# Side-chain substitutions in a minibinder against a Paraliobacillus PilZ domain protein

A strand-borne tryptophan, flanked by lysines and a valine, distinguishes this site on a PilZ domain protein from Paraliobacillus. An arginine-rich N-terminal stretch and several glutamates also contribute. All structures and outcomes described here are model predictions, with no experimental measurement behind them.

Target sequence: MRYRRQESLRYQFPKPINGTFVILIDNIEQDKLHRSDAGNLQIIDLSPGGMKIGTDLDLPLDKKNYLLEISFMLGQEKVKMTGTIVWKKKRISGYYYGIEGLESEEKEQEIIDILKKLHLNEKKEEDS

Starting binder sequence: QRRRRPLTEEDANEIIWDFVSGRSFHRRYLREHGITSPEVIKELLKEVLRERYPEYLISEEEVDELAEKILRRL

This is the structural model for those sequences.
């Protein structure tokens, strides 16, 4: 078995990508999902199961039933991931957050396909 | 001389997240082939620590703890 095939597919963008997010709050007592107005954030890196984001907003950590639905465009590819905040670090201005995506096989495969394209484009830029 | 830093709980959480979220698509493959073992996880973790987090001074006990937490999430 080759351990190197288990290496991360995390892609750090050369310049952070602008995106939007909506906060989803699952109100179990009312069996209802509350959606916030859209906010802005930056996507710093992307992997099949998560992403690193930046925003000026002070978002809660480890809050149950609290999800972010994050959307952005990468060229013509639309990327959407819904997940939970799993770590938080204060910056000089604003915050970084680690997002752990809600795993589905179909969603992960979509992200994998995008990441493979990004890594291929990175290699071709050196050939120019 | 560069001084390496102790590992905080926040740093540990980021490292665990980085490992898990970047390898989550391999989890089913690893399970199907019986490759998810503490020894494999520790070897991969040590590579991640050397390549992405060289600034931390991390004891063998801390590596074992991180690997166990990673294994529970894979």
């Amino acid at each position: 078995m080759r351990y190197r095939r288990q290496e991360s597919l995390r892609y750090q963008f050369p310049k952070p990508i602008n995106g939007t997010f909506v906060i989803l709050i699952d109100n179990i007592e009312q069996d209802k999902l509350h959606r916030s107005d859209a906010g802005n954030l930056q996507i710093i890196d992307l992997s099949p199961g998560g992403m690193k984001i930046g925003t000026d907003l002070d978002l809660p950590l480890d809050k149950k039933n609290y999800l972010l639905e994050i959307s952005f465009m990468l060229g013509q590819e639309k990327v959407k991931m819904t997940g939970t905040i799993v770590w938080k670090k204060k910056r000089i201005s604003g915050y970084y957050y680690g997002i752990e995506g809600l795993e589905s096989e179909e969603k992960e495969q979509e992200i994998i396909d995008i990441l493979k394209k990004l890594h291929l484009n990175e290699k071709k830029e050196e050939d120019s | 001389q560069r001084r390496r830093r102790p590992l905080t709980e926040e740093d540990a959480n980021e490292i665990i997240w980085d490992f898990v979220s970047g390898r989550s698509f391999h989890r089913r493959y690893l399970r199907e082939h019986g490759i998810t073992s503490p020894e494999v996880i520790k070897e991969l973790l040590k590579e991640v620590l050397r390549e992405r987090y060289p600034e931390y001074l991390i004891s063998e006990e801390e590596v074992d703890e991180l690997a166990e937490k990673i294994l529970r999430r894979l």

The 74-residue binder engages the site mainly through its first helix. Each round tests a substitution against the reference, the best design up to that point.

## Round 1: Y56F

With Y56F, the binder is predicted to hold the target less firmly. Binder Tyr56, in a loop, only grazes target Lys89, and the phenylalanine variant cannot be placed with confidence. The missing hydroxyl may matter, but so slight a contact does not explain the result.

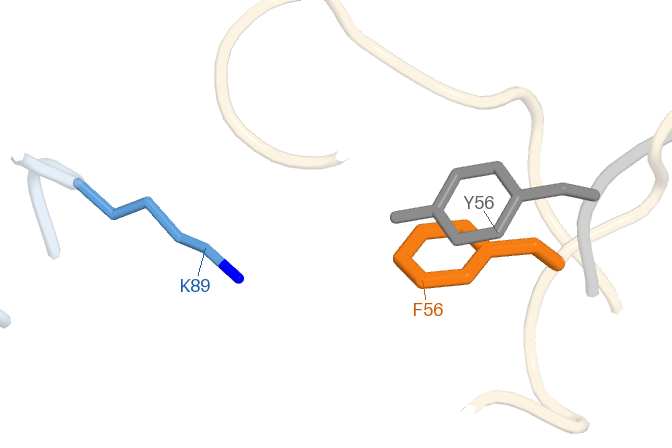
Y56F near target Lys89, with the old side chain in gray, the new one in orange and target residues in blue. Throughout, dashed lines are the polar contacts of just the one model drawn; the text counts only contacts that most of the models share.

## Round 2: H26Y

For H26Y, predicted binding goes down. Binder His26, in the first helix, hydrogen-bonds to the backbone of target Arg5 and rests against Gln6. The variant has no reliable pose, so it is only an inference that the larger phenol cannot reproduce the imidazole's geometry.

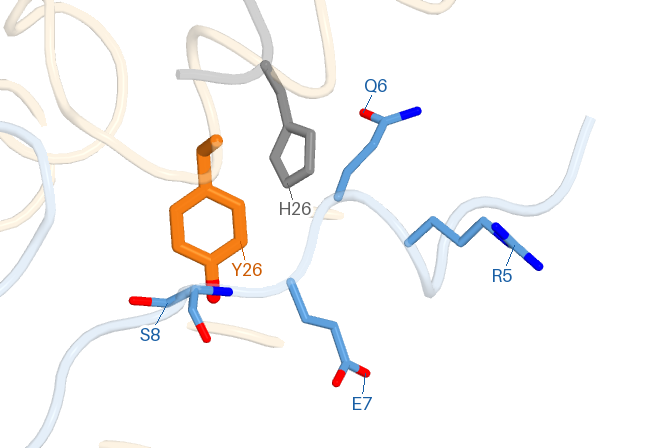
H26Y, superposed on the reference pose, with target Arg5, Gln6, Glu7 and Ser8.

## Round 3: W17Y

W17Y disfavors binding in the model. Binder Trp17 nestles among target Arg10, Met51, Lys52, Val86, Trp87, Gly98 and Ile99, and hydrogen-bonds to the Ile99 backbone. With tyrosine, the complex is uncertain. A smaller ring probably fills this space less well and cannot put a donor where the indole does.

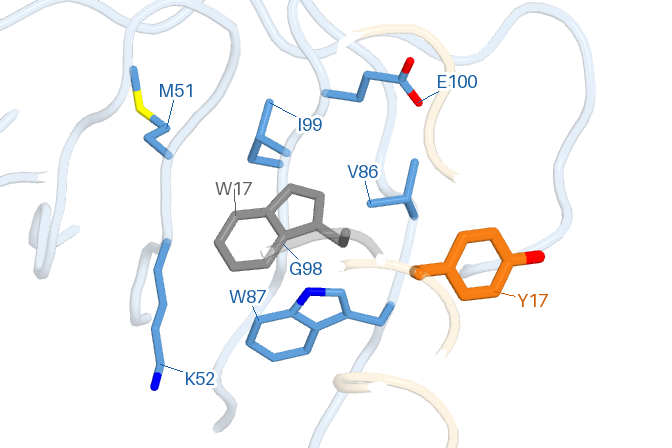
W17Y among target Met51, Lys52, Val86, Trp87, Gly98, Ile99 and Glu100.

## Round 4: S24P

The S24P variant is predicted to bind better and becomes the reference. Binder Ser24 hydrogen-bonds to target Glu108, whereas proline lies against target Pro48. Elsewhere, binder Arg28 and Arg31 form salt bridges with target Glu108 and Glu103, respectively, and binder Tyr29 meets target Tyr3. Binder Arg23 loses its hydrogen bond to the target Gln6 backbone. The rigid ring may both supply nonpolar contact and reposition this part of the first helix.

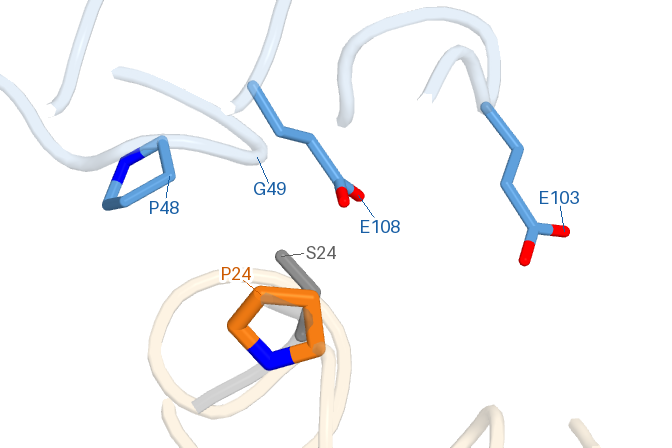
S24P with target Pro48, Gly49, Glu103 and Glu108.

## Round 5: E10M

E10M amounts to an upgrade in computed binding and is carried forward. Binder Glu10 touches target Lys89 without a salt bridge, while methionine extends across target Leu61, Trp87, Lys88 and Lys89. A flexible, nonpolar chain plausibly suits the leucine, the indole and the lysines' aliphatic stems better than a carboxylate does.

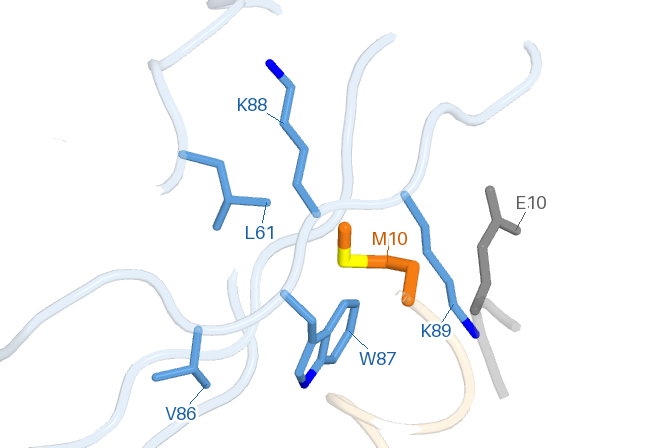
E10M with target Leu61, Val86, Trp87, Lys88 and Lys89.

## Round 6: G22Q

Carrying G22Q, the binder is expected to bind more tightly, and this design becomes the reference. Binder Gly22 offers only a backbone hydrogen bond to target Leu9. Glutamine still bonds to that backbone and also lies against target Ser8 and hydrogen-bonds to it. Binder Asp18 gains a salt bridge with target Arg5 and a backbone hydrogen bond to Arg10, and binder Val20 reaches target Glu100. Some contacts of binder Ser21 and Arg23 lapse. The amide appears to help secure the target's N-terminal loop.

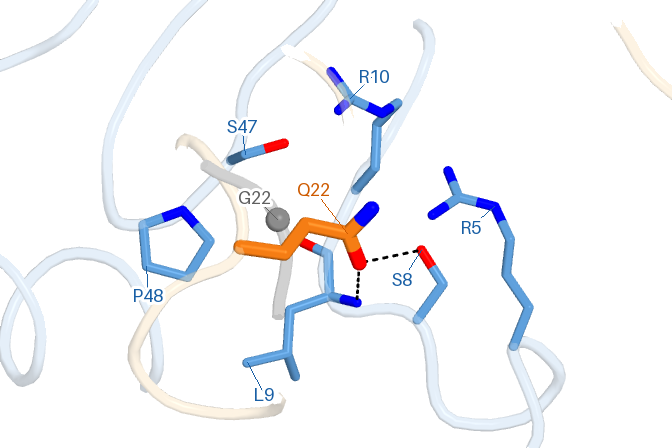
G22Q with target Arg5, Ser8, Leu9, Arg10, Ser47 and Pro48.

## Round 7: T36D

With T36D, the modelled binder holds the target about as firmly, and the reference stands. Neither threonine nor aspartate at this binder loop position makes a persistent target contact, consistent with the added charge having little effect.

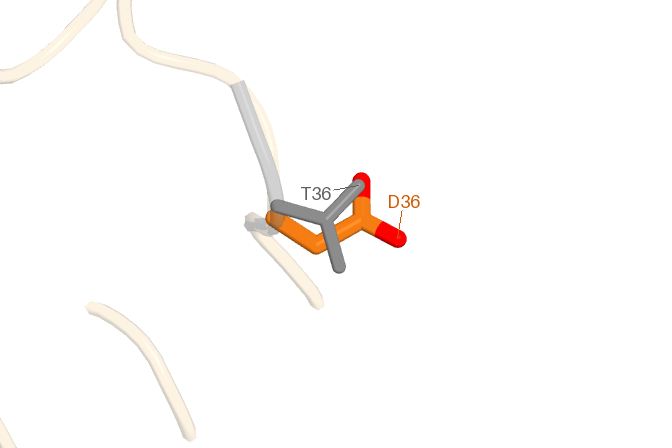
T36D, with no target residue close enough to be drawn.

## Round 8: V20A

For V20A, computed binding goes down. Binder Val20 leans on target Glu100, a contact that alanine does not maintain. Binder Asn13 also loses its hydrogen bond to the target Val86 backbone, although binder Arg23 gains one to the target Gly101 backbone. Valine's bulk probably helps seat the helix.

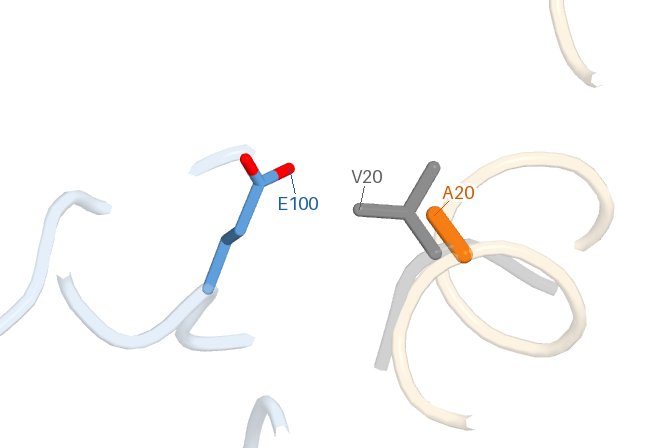
V20A beside target Glu100.

## Round 9: F25Q

F25Q is predicted to disfavor binding. Binder Phe25 lies against target Tyr3, Glu7 and Leu9, whereas glutamine finds no lasting partner. Binder Asp18 and Val20 also disengage from target Arg5 and Glu100, respectively. The aromatic ring likely gives the target's N-terminal loop a nonpolar surface that an amide cannot provide.

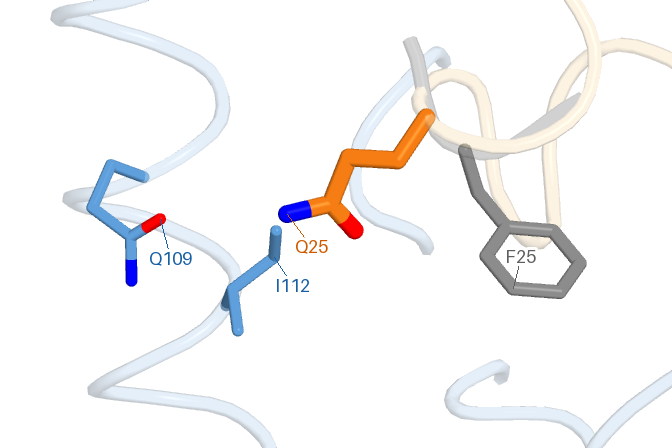
F25Q, with the reference binder superposed on the new pose, near target Gln109 and Ile112.

## Round 10: E14T

The E14T variant is predicted to bind far worse. Binder Glu14 rests on target Trp87 and forms a salt bridge with Lys89, and the threonine variant yields no dependable pose. Threonine lacks both the charge and the reach, and its branching is less suited to a helix, so the cause is ambiguous.

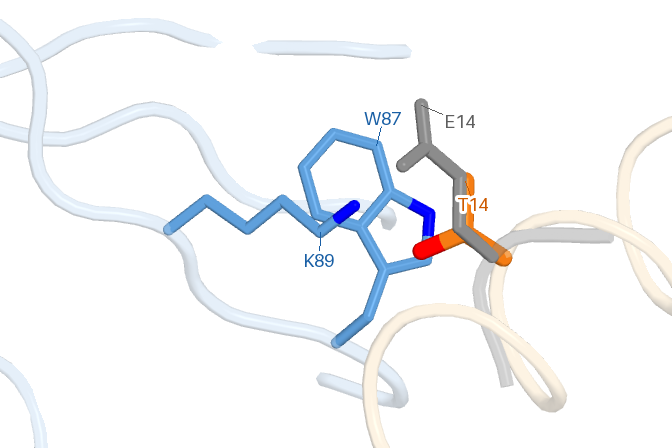
E14T, superposed on the reference pose, with target Trp87 and Lys89.

## Round 11: R27Q

R27Q is a downgrade in modelled binding. Binder Arg27, in the first helix, forms a salt bridge with target Glu103, while glutamine makes no stable contact. Binder Ser21 gains contact with target Gly49, but the links from binder Asn13, Asp18 and Val20 to target Val86, Arg5 and Glu100, respectively, are lost. The charge pair may steady the helix well beyond its own position.

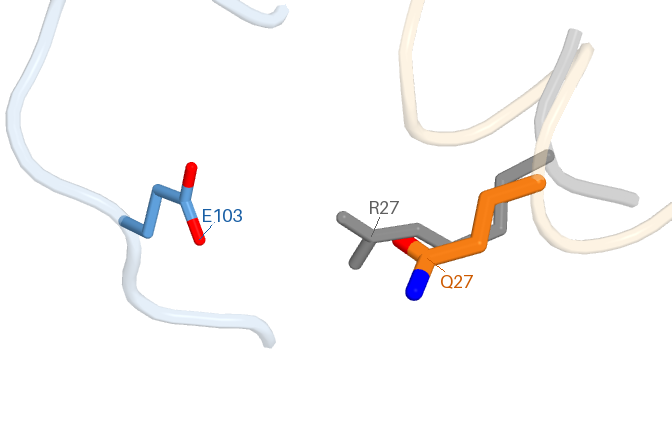
R27Q beside target Glu103.

## Round 12: R23D

Carrying R23D, the binder is expected to bind far more loosely. Binder Arg23 forms salt bridges with target Glu100 and Glu108 and lies along Glu103. Aspartate merely brushes target Gln6. Binder Trp17 and Asp18 also lose contacts with target Arg10, and new contacts from binder Gln22 and Phe25 do not compensate. The reversed charge is presumably repelled by the glutamate cluster.

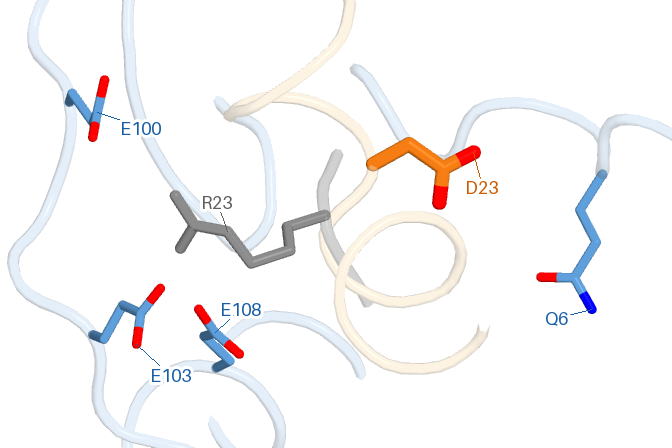
R23D with target Gln6, Glu100, Glu103 and Glu108.

## Round 13: D11P

With D11P, the binder is predicted to hold the target much less firmly. Binder Asp11 forms a salt bridge with target Lys89, and proline keeps no regular contact. The adjacent binder Met10 also comes away from target Leu61, Trp87 and Lys88. Proline may distort the start of the helix as well as removing the charge, and this round cannot separate those effects.

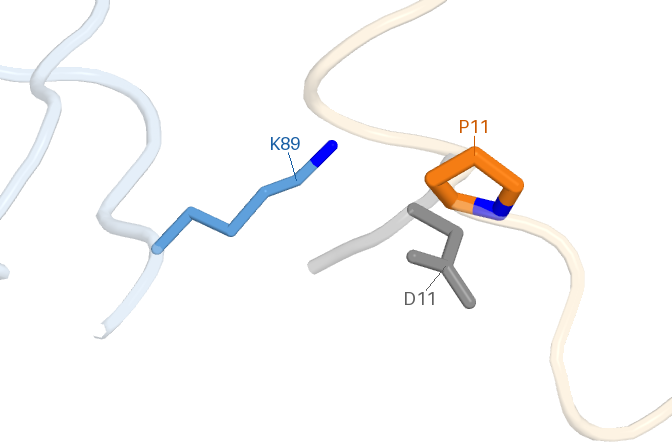
D11P beside target Lys89.

## Round 14: Q22S

For Q22S, predicted binding goes down. Binder Gln22 engages target Ser8 and the Leu9 backbone. Serine bonds backbone to backbone with Leu9, as glycine does, and touches target Arg10, but it leaves Ser8. The pose shifts, and the Asp18 and Val20 contacts that the binder acquired in round 6 disappear. Glycine and serine both seem too short to do glutamine's job.

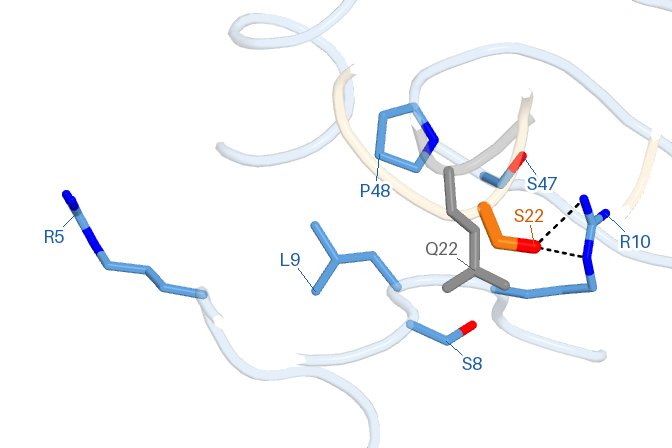
Q22S with target Arg5, Ser8, Leu9, Arg10, Ser47 and Pro48.

## Round 15: F25E

F25E strongly disfavors binding in the model. The contacts of binder Phe25 with target Tyr3, Glu7 and Leu9 give way to a glancing one with target Ile112, and binder Asp18 and Val20 again lose contacts. As with glutamine, a polar group seems a poor replacement for the ring. The negative charge may add a penalty near the target's glutamates.

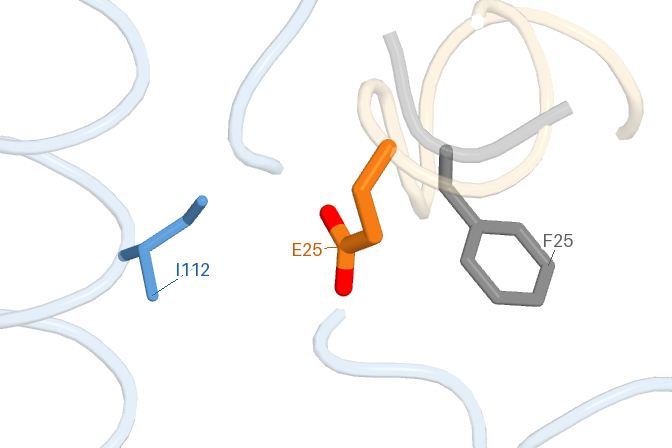
F25E, with the reference binder superposed on the new pose, near target Ile112.

## Round 16: E14M

The E14M variant is computed to bind far worse. Methionine retains the contact of binder Glu14 with target Trp87 but not the salt bridge with Lys89. The pose shifts, and binder Asn13, Asp18 and Val20 lose contacts. Because methionine is long and helix-compatible, missing charge is the simplest explanation for both this result and E14T.

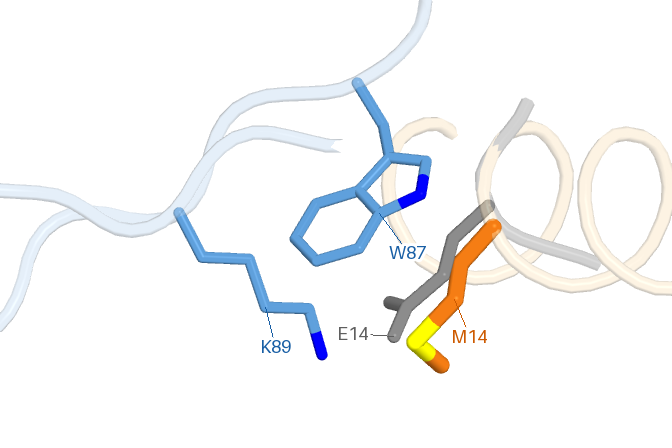
E14M with target Trp87 and Lys89.

## The resulting design

The best design is E10M/G22Q/S24P, from round 6. It is predicted to bind far better than the starting binder, with a confidently modelled interface.

Final binder sequence: QRRRRPLTEMDANEIIWDFVSQRPFHRRYLREHGITSPEVIKELLKEVLRERYPEYLISEEEVDELAEKILRRL

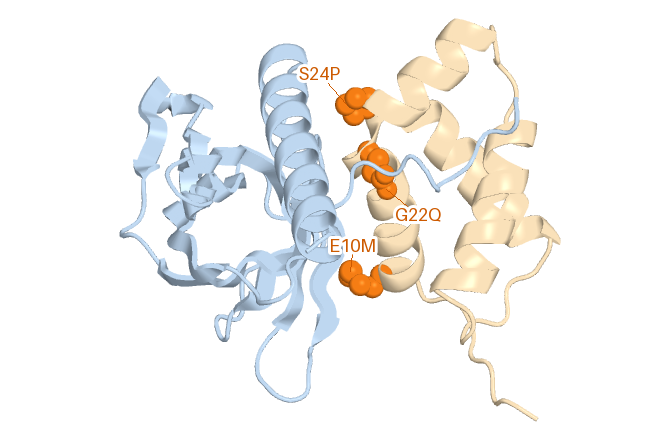
The final complex, with the target in pale blue, the binder in pale orange and the side chains that differ from the start as orange spheres.

## What the target asks of a binder

The predictions favor a helix anchored by tryptophan at binder position 17, against the target strands that carry Met51, Trp87 and Ile99. Toward its start, they favor methionine at 10 over target Leu61 and Trp87, with acidic residues at 11 and 14 facing target Lys89. Further along, arginines at binder positions 23 and 27 complement target Glu100, Glu103 and Glu108, while valine at 20 and proline at 24 supply compact nonpolar contact. The target's N-terminal loop is best served by binder Gln22, Phe25 and His26. Binder Tyr56, which hydrogen-bonds to target Lys89 in the final model, is also worth retaining.

The models disfavor removing or reversing these paired charges, shrinking the side chains at binder positions 17, 20 or 22, and making position 25 polar. Even conservative aromatic exchanges fare worse at 17, 26 and 56. Proline depends on context: it is favored at 24, where it meets target Pro48, and strongly disfavored at 11, where it replaces a salt bridge.